User: The target is the hydrogenase maturation protease from Sphaerotilus.

Target sequence: MTLPTLVIGIGNLSRGDDALGHCVLDALEAEALPDATFECLPVFQLQPEHALDLVGRPGVLIVDAARADHAPGVELTRLRPGRDASWTSHALSPAALLQLCLDLHTGTPQAVPPVWLLSVAGDRFELGDALSAGAEARLVEAVAQARRWCRDVSA

Starting binder: PRSADEEIREIFDQLERRFLVNPDAFDKFLERYDKRKPVFAGDRPGPYIDSFIERVRQKQDDQEKPAFFDAR

Backbone model:
């Protein structure tokens, strides 16, 4: 039995453009994608138990908002594992989650799938903010990239 | 200087404390793990996950059983 690809959307829905990850998931679920099978997982913050969700997938896509001055636009990159300051906190970075998954599966590294990060730039992150106009525009591109990723990895 | 095993153990100790306070979160964790078991067949992640689950279950059982001198 083969698990579908997994798309994780990270963010706080109450903080403006921080909702972008969840918005991508909503858009993926709203329309049929006939050549791809995927599962969506909305999360507020990545937690250690989410390492279990990665295992056995053909691939995993993590969608997260970023401040525009750190990662402008919409960027899809292959995620590299690594321990960072989040390793011992209640919320893990995507890289730290991938590292935890690898550390748990040293005897079966092939069970750990390739993981990509789809970074979507946000302009404002205040409590109660709606999506900014820039975020709405970038959301269109982000959804297109996520849909293409799902088809490519599912094939 | 900590070993990777000690760092992983610390993470799971924090997760254990969370699951003992919130049993519903533990149930959701078990559902995640059960859904992945066929993928793990033959090659489980080290002893951490299996030992961790047993440890949480044992401590849940201990919380539900009265001590012999506390007969409620």

Expert: All structures and binding outcomes here are predictions from computer-modelled interfaces, not measurements.

User: Is the Phe29Tyr candidate predicted to out-bind the starting design?

Expert: No, it falls short. In the binder's second helix, Phe29 rests against the target's Glu49 and Leu52. Tyrosine yields no reliable pose, perhaps because its hydroxyl fits poorly there.

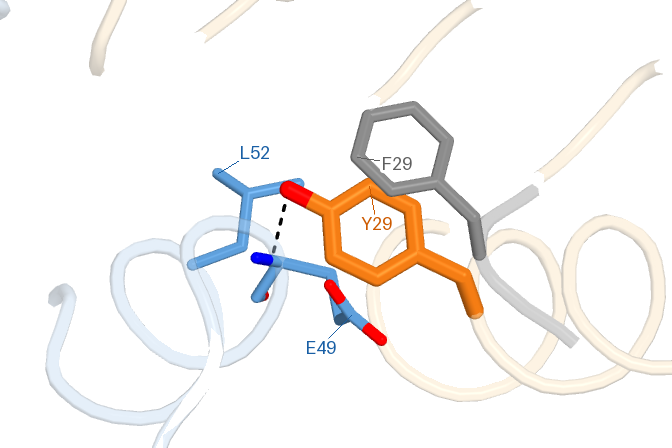
Phe29Tyr beside target Glu49 and Leu52, with the old side chain gray, the new one orange and target residues blue. In every panel, a dashed line is a polar contact in that particular model; a bond that most other predictions lack is treated as absent in the text.

User: What is the predicted effect of Arg36Glu?

Expert: Decline. Arg36, also in the second helix, hydrogen-bonds to the backbone of target Leu52 and forms a salt bridge with Asp53, despite sitting near the target's Arg57. Glutamate cannot donate that bond and probably repels Asp53, though its placement is uncertain.

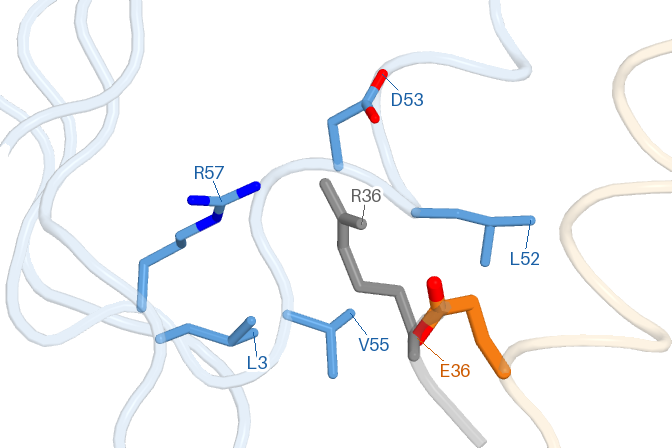
Arg36Glu with target Leu52, Asp53 and Arg57.

User: Is predicted binding preserved with Gln14Arg?

Expert: Preserved and improved. Gln14, in the first helix, only grazes the target's Thr88 and Ser89. The longer arginine lies against Thr88 and hydrogen-bonds to the backbone of Trp87 and Ser89, plausibly anchoring it to that loop. This becomes the best design so far.

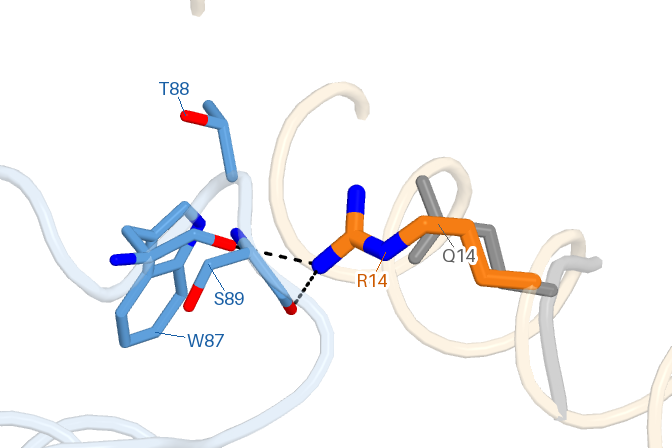
Gln14Arg with target Trp87, Thr88 and Ser89.

User: Can Arg44Gln/Tyr48Asn beat that design in the predictions?

Expert: No, it falls far short. The binder's loop residue Arg44 hydrogen-bonds to target Thr106 and the Asp103 backbone, while its third-helix Tyr48 leans on target Leu104. Shorter side chains may lose these contacts, but no dependable pose emerges, and neither swap can be blamed alone.

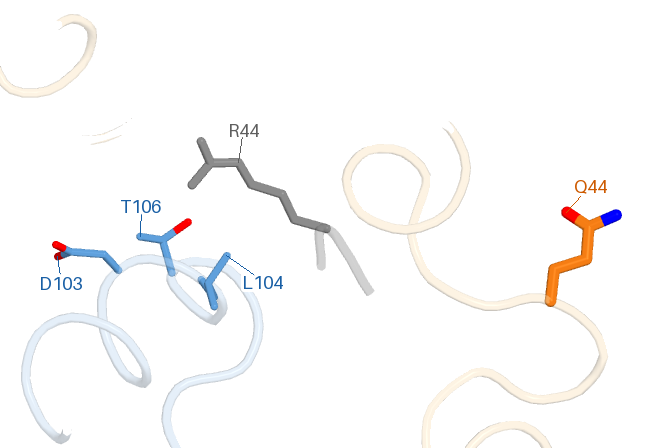
Arg44Gln laid onto the earlier pose, with target Asp103, Leu104 and Thr106.

User: How would you sum up the prediction for Glu7Arg?

Expert: A steep decline. First-helix Glu7 touches the target's Arg83 and Trp87, hydrogen-bonding to the latter. The variant has no convincing pose; a positive charge beside Arg83 may be unwelcome.

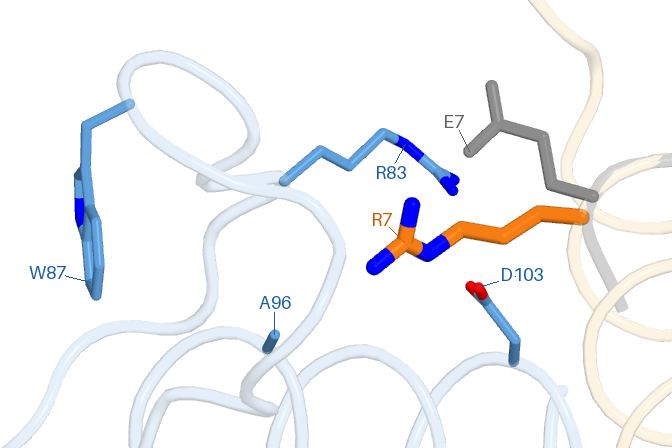
Glu7Arg with target Arg83 and Trp87.

User: Does modelled binding hold up with Arg18Leu?

Expert: No, it's greatly reduced. Arg18, in the first helix, hydrogen-bonds to target Gln47 and pairs with the charge of Glu49. Leucine can do neither, which may be why it yields no trustworthy pose.

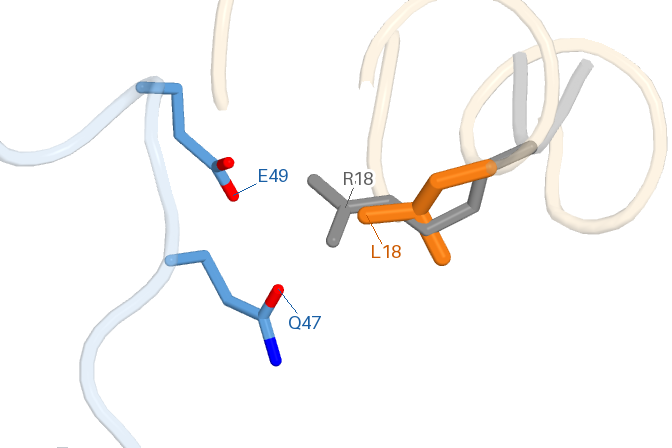
Arg18Leu with target Gln47 and Glu49.

User: Is Tyr33His expected to out-bind the best design so far?

Expert: No, it falls well short, and its pose is uncertain. Second-helix Tyr33 merely brushes target Leu52, so the contacts don't explain so large a loss.

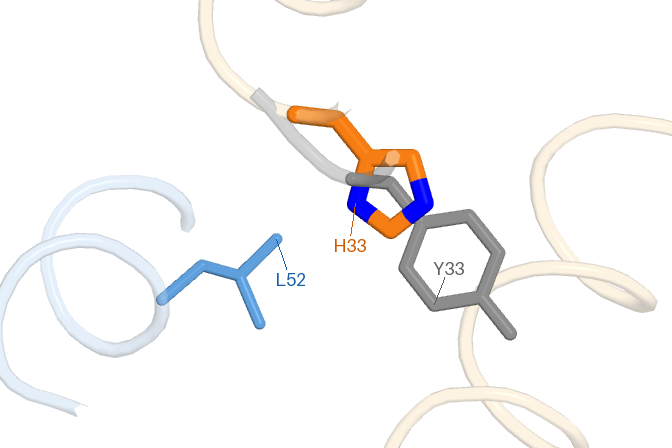
Tyr33His beside target Leu52.

User: Briefly, what is the computed consequence of Ile11Val/Asp43Val?

Expert: A large improvement. In the binder's first helix, Ile11 touches target Pro48, Trp87 and Leu100; the smaller valine sits against Leu100, Asp103 and Leu104. In the binder's loop, Asp43 hydrogen-bonds to target Thr108, whereas valine meets Val55. The binder's Ala4 also reaches target Thr106, while its Glu7 leaves Trp87.

Better nonpolar packing may be responsible, but the two swaps' shares cannot be separated. Both are carried forward.

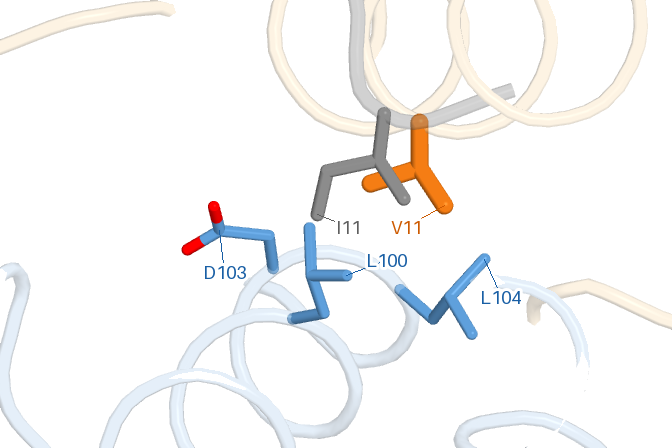
Ile11Val with target Leu100, Asp103 and Leu104, the old binder laid onto the new pose.

User: Is binding predicted to survive Arg32Glu?

Expert: No, it's sharply reduced. Second-helix Arg32 forms a salt bridge with target Asp53. Reversing the charge likely turns attraction into repulsion, and the model finds no reliable pose.

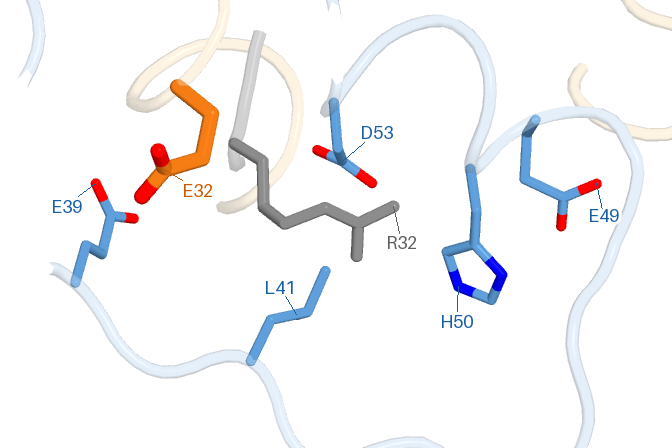
Arg32Glu with target Glu49, His50 and Asp53.

User: Can Arg18His outdo the best design so far in the model?

Expert: Yes, it can. Histidine replaces the salt bridge to target Glu49 with a hydrogen bond and nestles against Gln47 and Pro48. The binder's Phe12 also gains contact with target Leu52. Together with the leucine result, this suggests position 18 needs hydrogen bonding more than a full charge. His18 is kept.

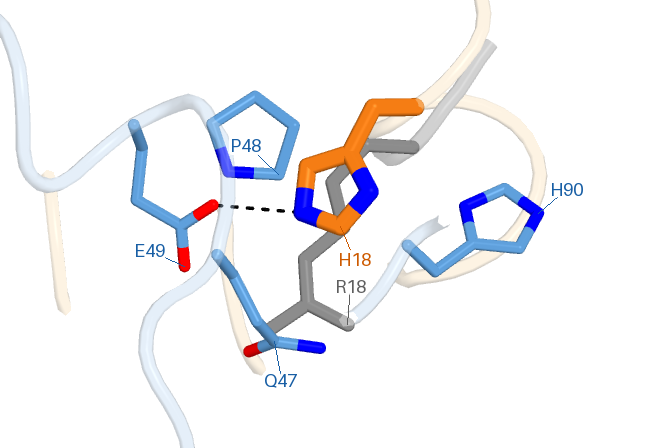
Arg18His with target Gln47, Pro48 and Glu49.

User: What is the short verdict on predicted binding for Phe19Trp?

Expert: A major decline. First-helix Phe19 lies against target Glu49. The larger tryptophan may not fit, although there is no dependable pose to confirm that.

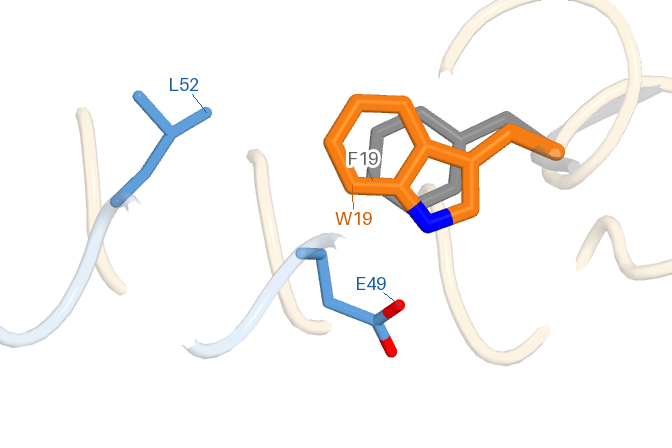
Phe19Trp laid onto the earlier pose, with target Glu49 and Leu52.

User: Does Phe29Ile preserve computed binding?

Expert: No, it's much reduced, with no credible pose. Isoleucine is still nonpolar but lacks the flat ring that covers target Glu49 and Leu52. Since tyrosine also loses ground, the site seems to prefer an unadorned phenyl ring.

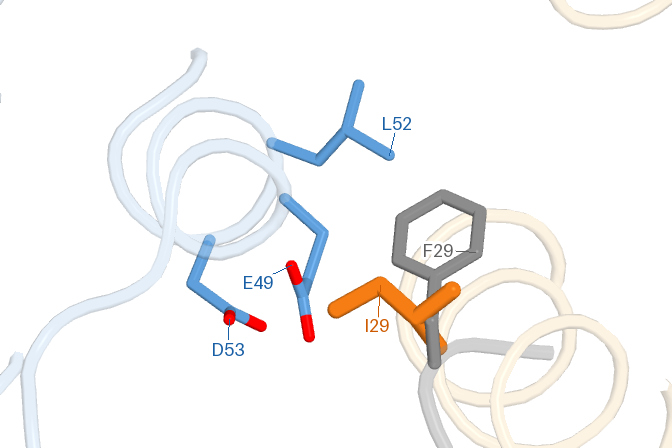
Phe29Ile with target Glu49, Leu52 and Asp53.

User: Is Arg36Tyr predicted to bind better than the best design so far?

Expert: No, far worse. Tyrosine hydrogen-bonds to target Asp53 and Arg57, but gives up arginine's salt bridge and its bonds to the Leu52 and Val55 backbone. The binder shifts, and its Val11 leaves target Leu100 and Leu104. As with glutamate, arginine's combination of positive charge and backbone bonds seems hard to replace.

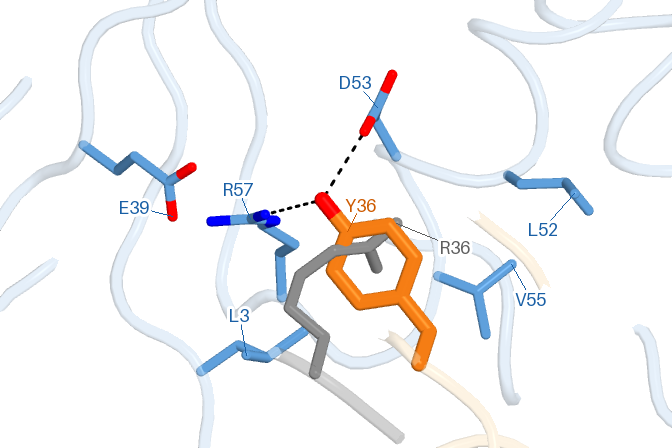
Arg36Tyr with target Leu52, Asp53, Val55 and Arg57.

User: What is expected of Asp34Pro/Phe40Tyr?

Expert: Decline. Both sit in the second helix, where position 34 makes no lasting target contact either way. Phe40 rests on target Leu52 and Val55; tyrosine keeps Val55 and hydrogen-bonds to the Leu52 backbone, while the binder's Arg36 loses its backbone bonds to both. The hydroxyl may compete with Arg36, or proline may disturb the helix; the pairing leaves this open.

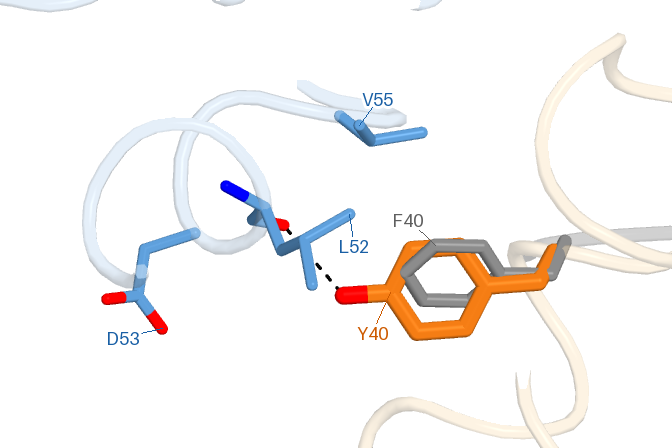
Phe40Tyr with target Leu52, Asp53 and Val55.

User: Is modelled binding maintained with Ile49Tyr?

Expert: No, it drops steeply. The binder's third-helix Ile49 touches target Leu52, but tyrosine meets Leu104 instead. The pose moves, taking the binder's Val11 off target Leu100 and Leu104. The ring is probably too bulky here.

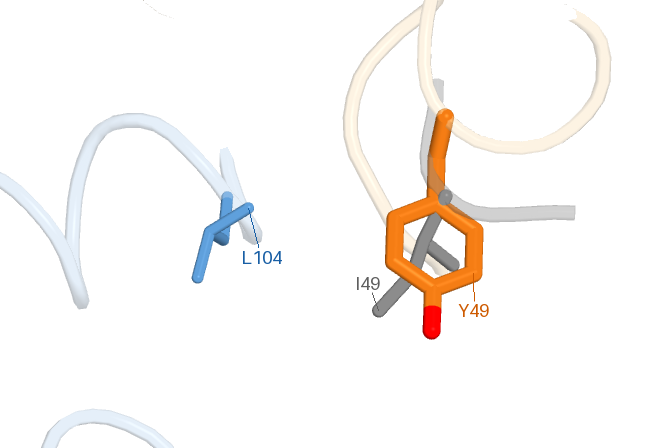
Ile49Tyr with target Leu104, the old binder laid onto the new pose.

User: Can Glu7Phe surpass the best design so far in predicted binding?

Expert: No, it falls far short. Glu7 now hydrogen-bonds to target Thr106. Phenylalanine instead settles against Arg83, Ala96, Gln99 and Leu100, and the binder shifts: its Val11 loses target Asp103 and Leu104, and its Phe12 loses Leu52. The new packing apparently comes at the expense of more valuable contacts.

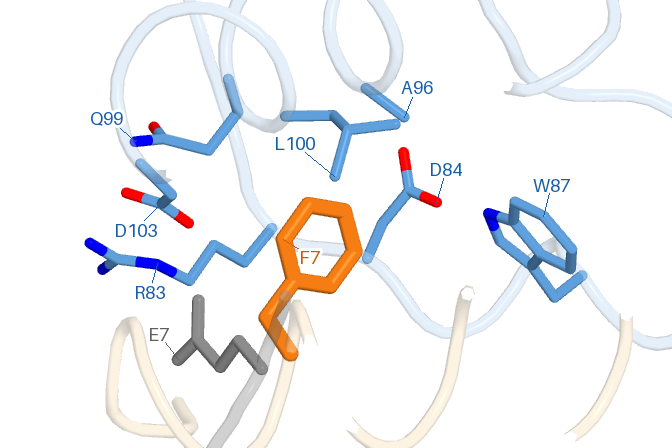
Glu7Phe with target Arg83, Ala96, Gln99 and Leu100, the old binder laid onto the new pose.

User: Give the predicted effect of Val39Ser.

Expert: Decline. Second-helix Val39 touches target Met1, Leu3 and Gly56. Serine keeps only Leu3, and the binder's Arg36 loses its salt bridge to target Asp53. A small polar side chain probably covers this nonpolar patch less well.

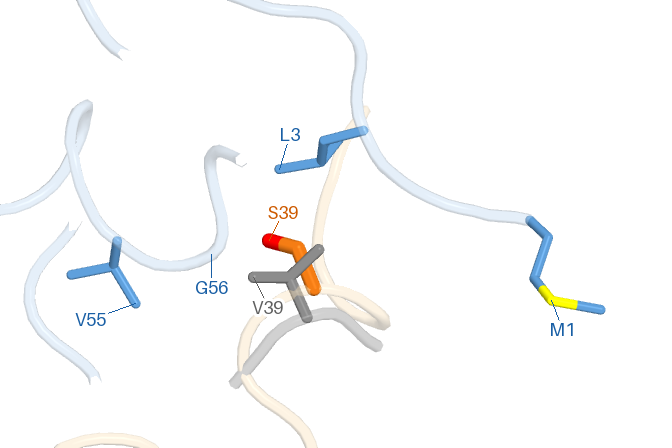
Val39Ser with target Met1, Leu3 and Gly56.

User: Which design is best overall, and what does this target want?

Expert: The best carries Ile11Val/Gln14Arg/Arg18His/Asp43Val. It is predicted to bind far better than the starting design, with a confidently modelled interface.

Final sequence: PRSADEEIREVFDRLERHFLVNPDAFDKFLERYDKRKPVFAGVRPGPYIDSFIERVRQKQDDQEKPAFFDAR

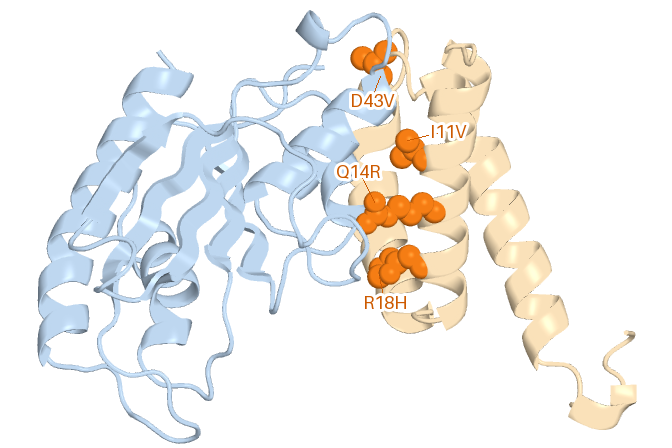
The final complex, with the target pale blue, the binder pale orange and the changed side chains as orange spheres.

The predictions favor nonpolar cover for two target patches. The binder's Phe12, Leu15, Phe29, Phe40 and Ile49 surround target Leu52, while its Val11, Phe12 and Pro45 cover the patch around Leu104. At the edge, binder position 39 prefers valine to serine against target Met1 and Leu3. Valines at binder positions 11 and 43 are favored as a pair, although Val43 has no steady contact in the final model.

Around that core, the predictions favor specific polar partners: arginines at binder positions 32 and 36 for target Asp53, Arg14 for the backbone of target Trp87 and Ser89, His18 for target Glu49, and Glu7 and Arg44 near target Thr106.

They disfavor acids facing target Asp53, reversing the charge at binder position 7, losing the hydrogen bond at 18, and replacing Phe29 or Tyr33. They also disfavor larger or new rings at binder positions 7, 19, 36 and 49, since fresh contacts count for little when they pull the binder off the target's leucines.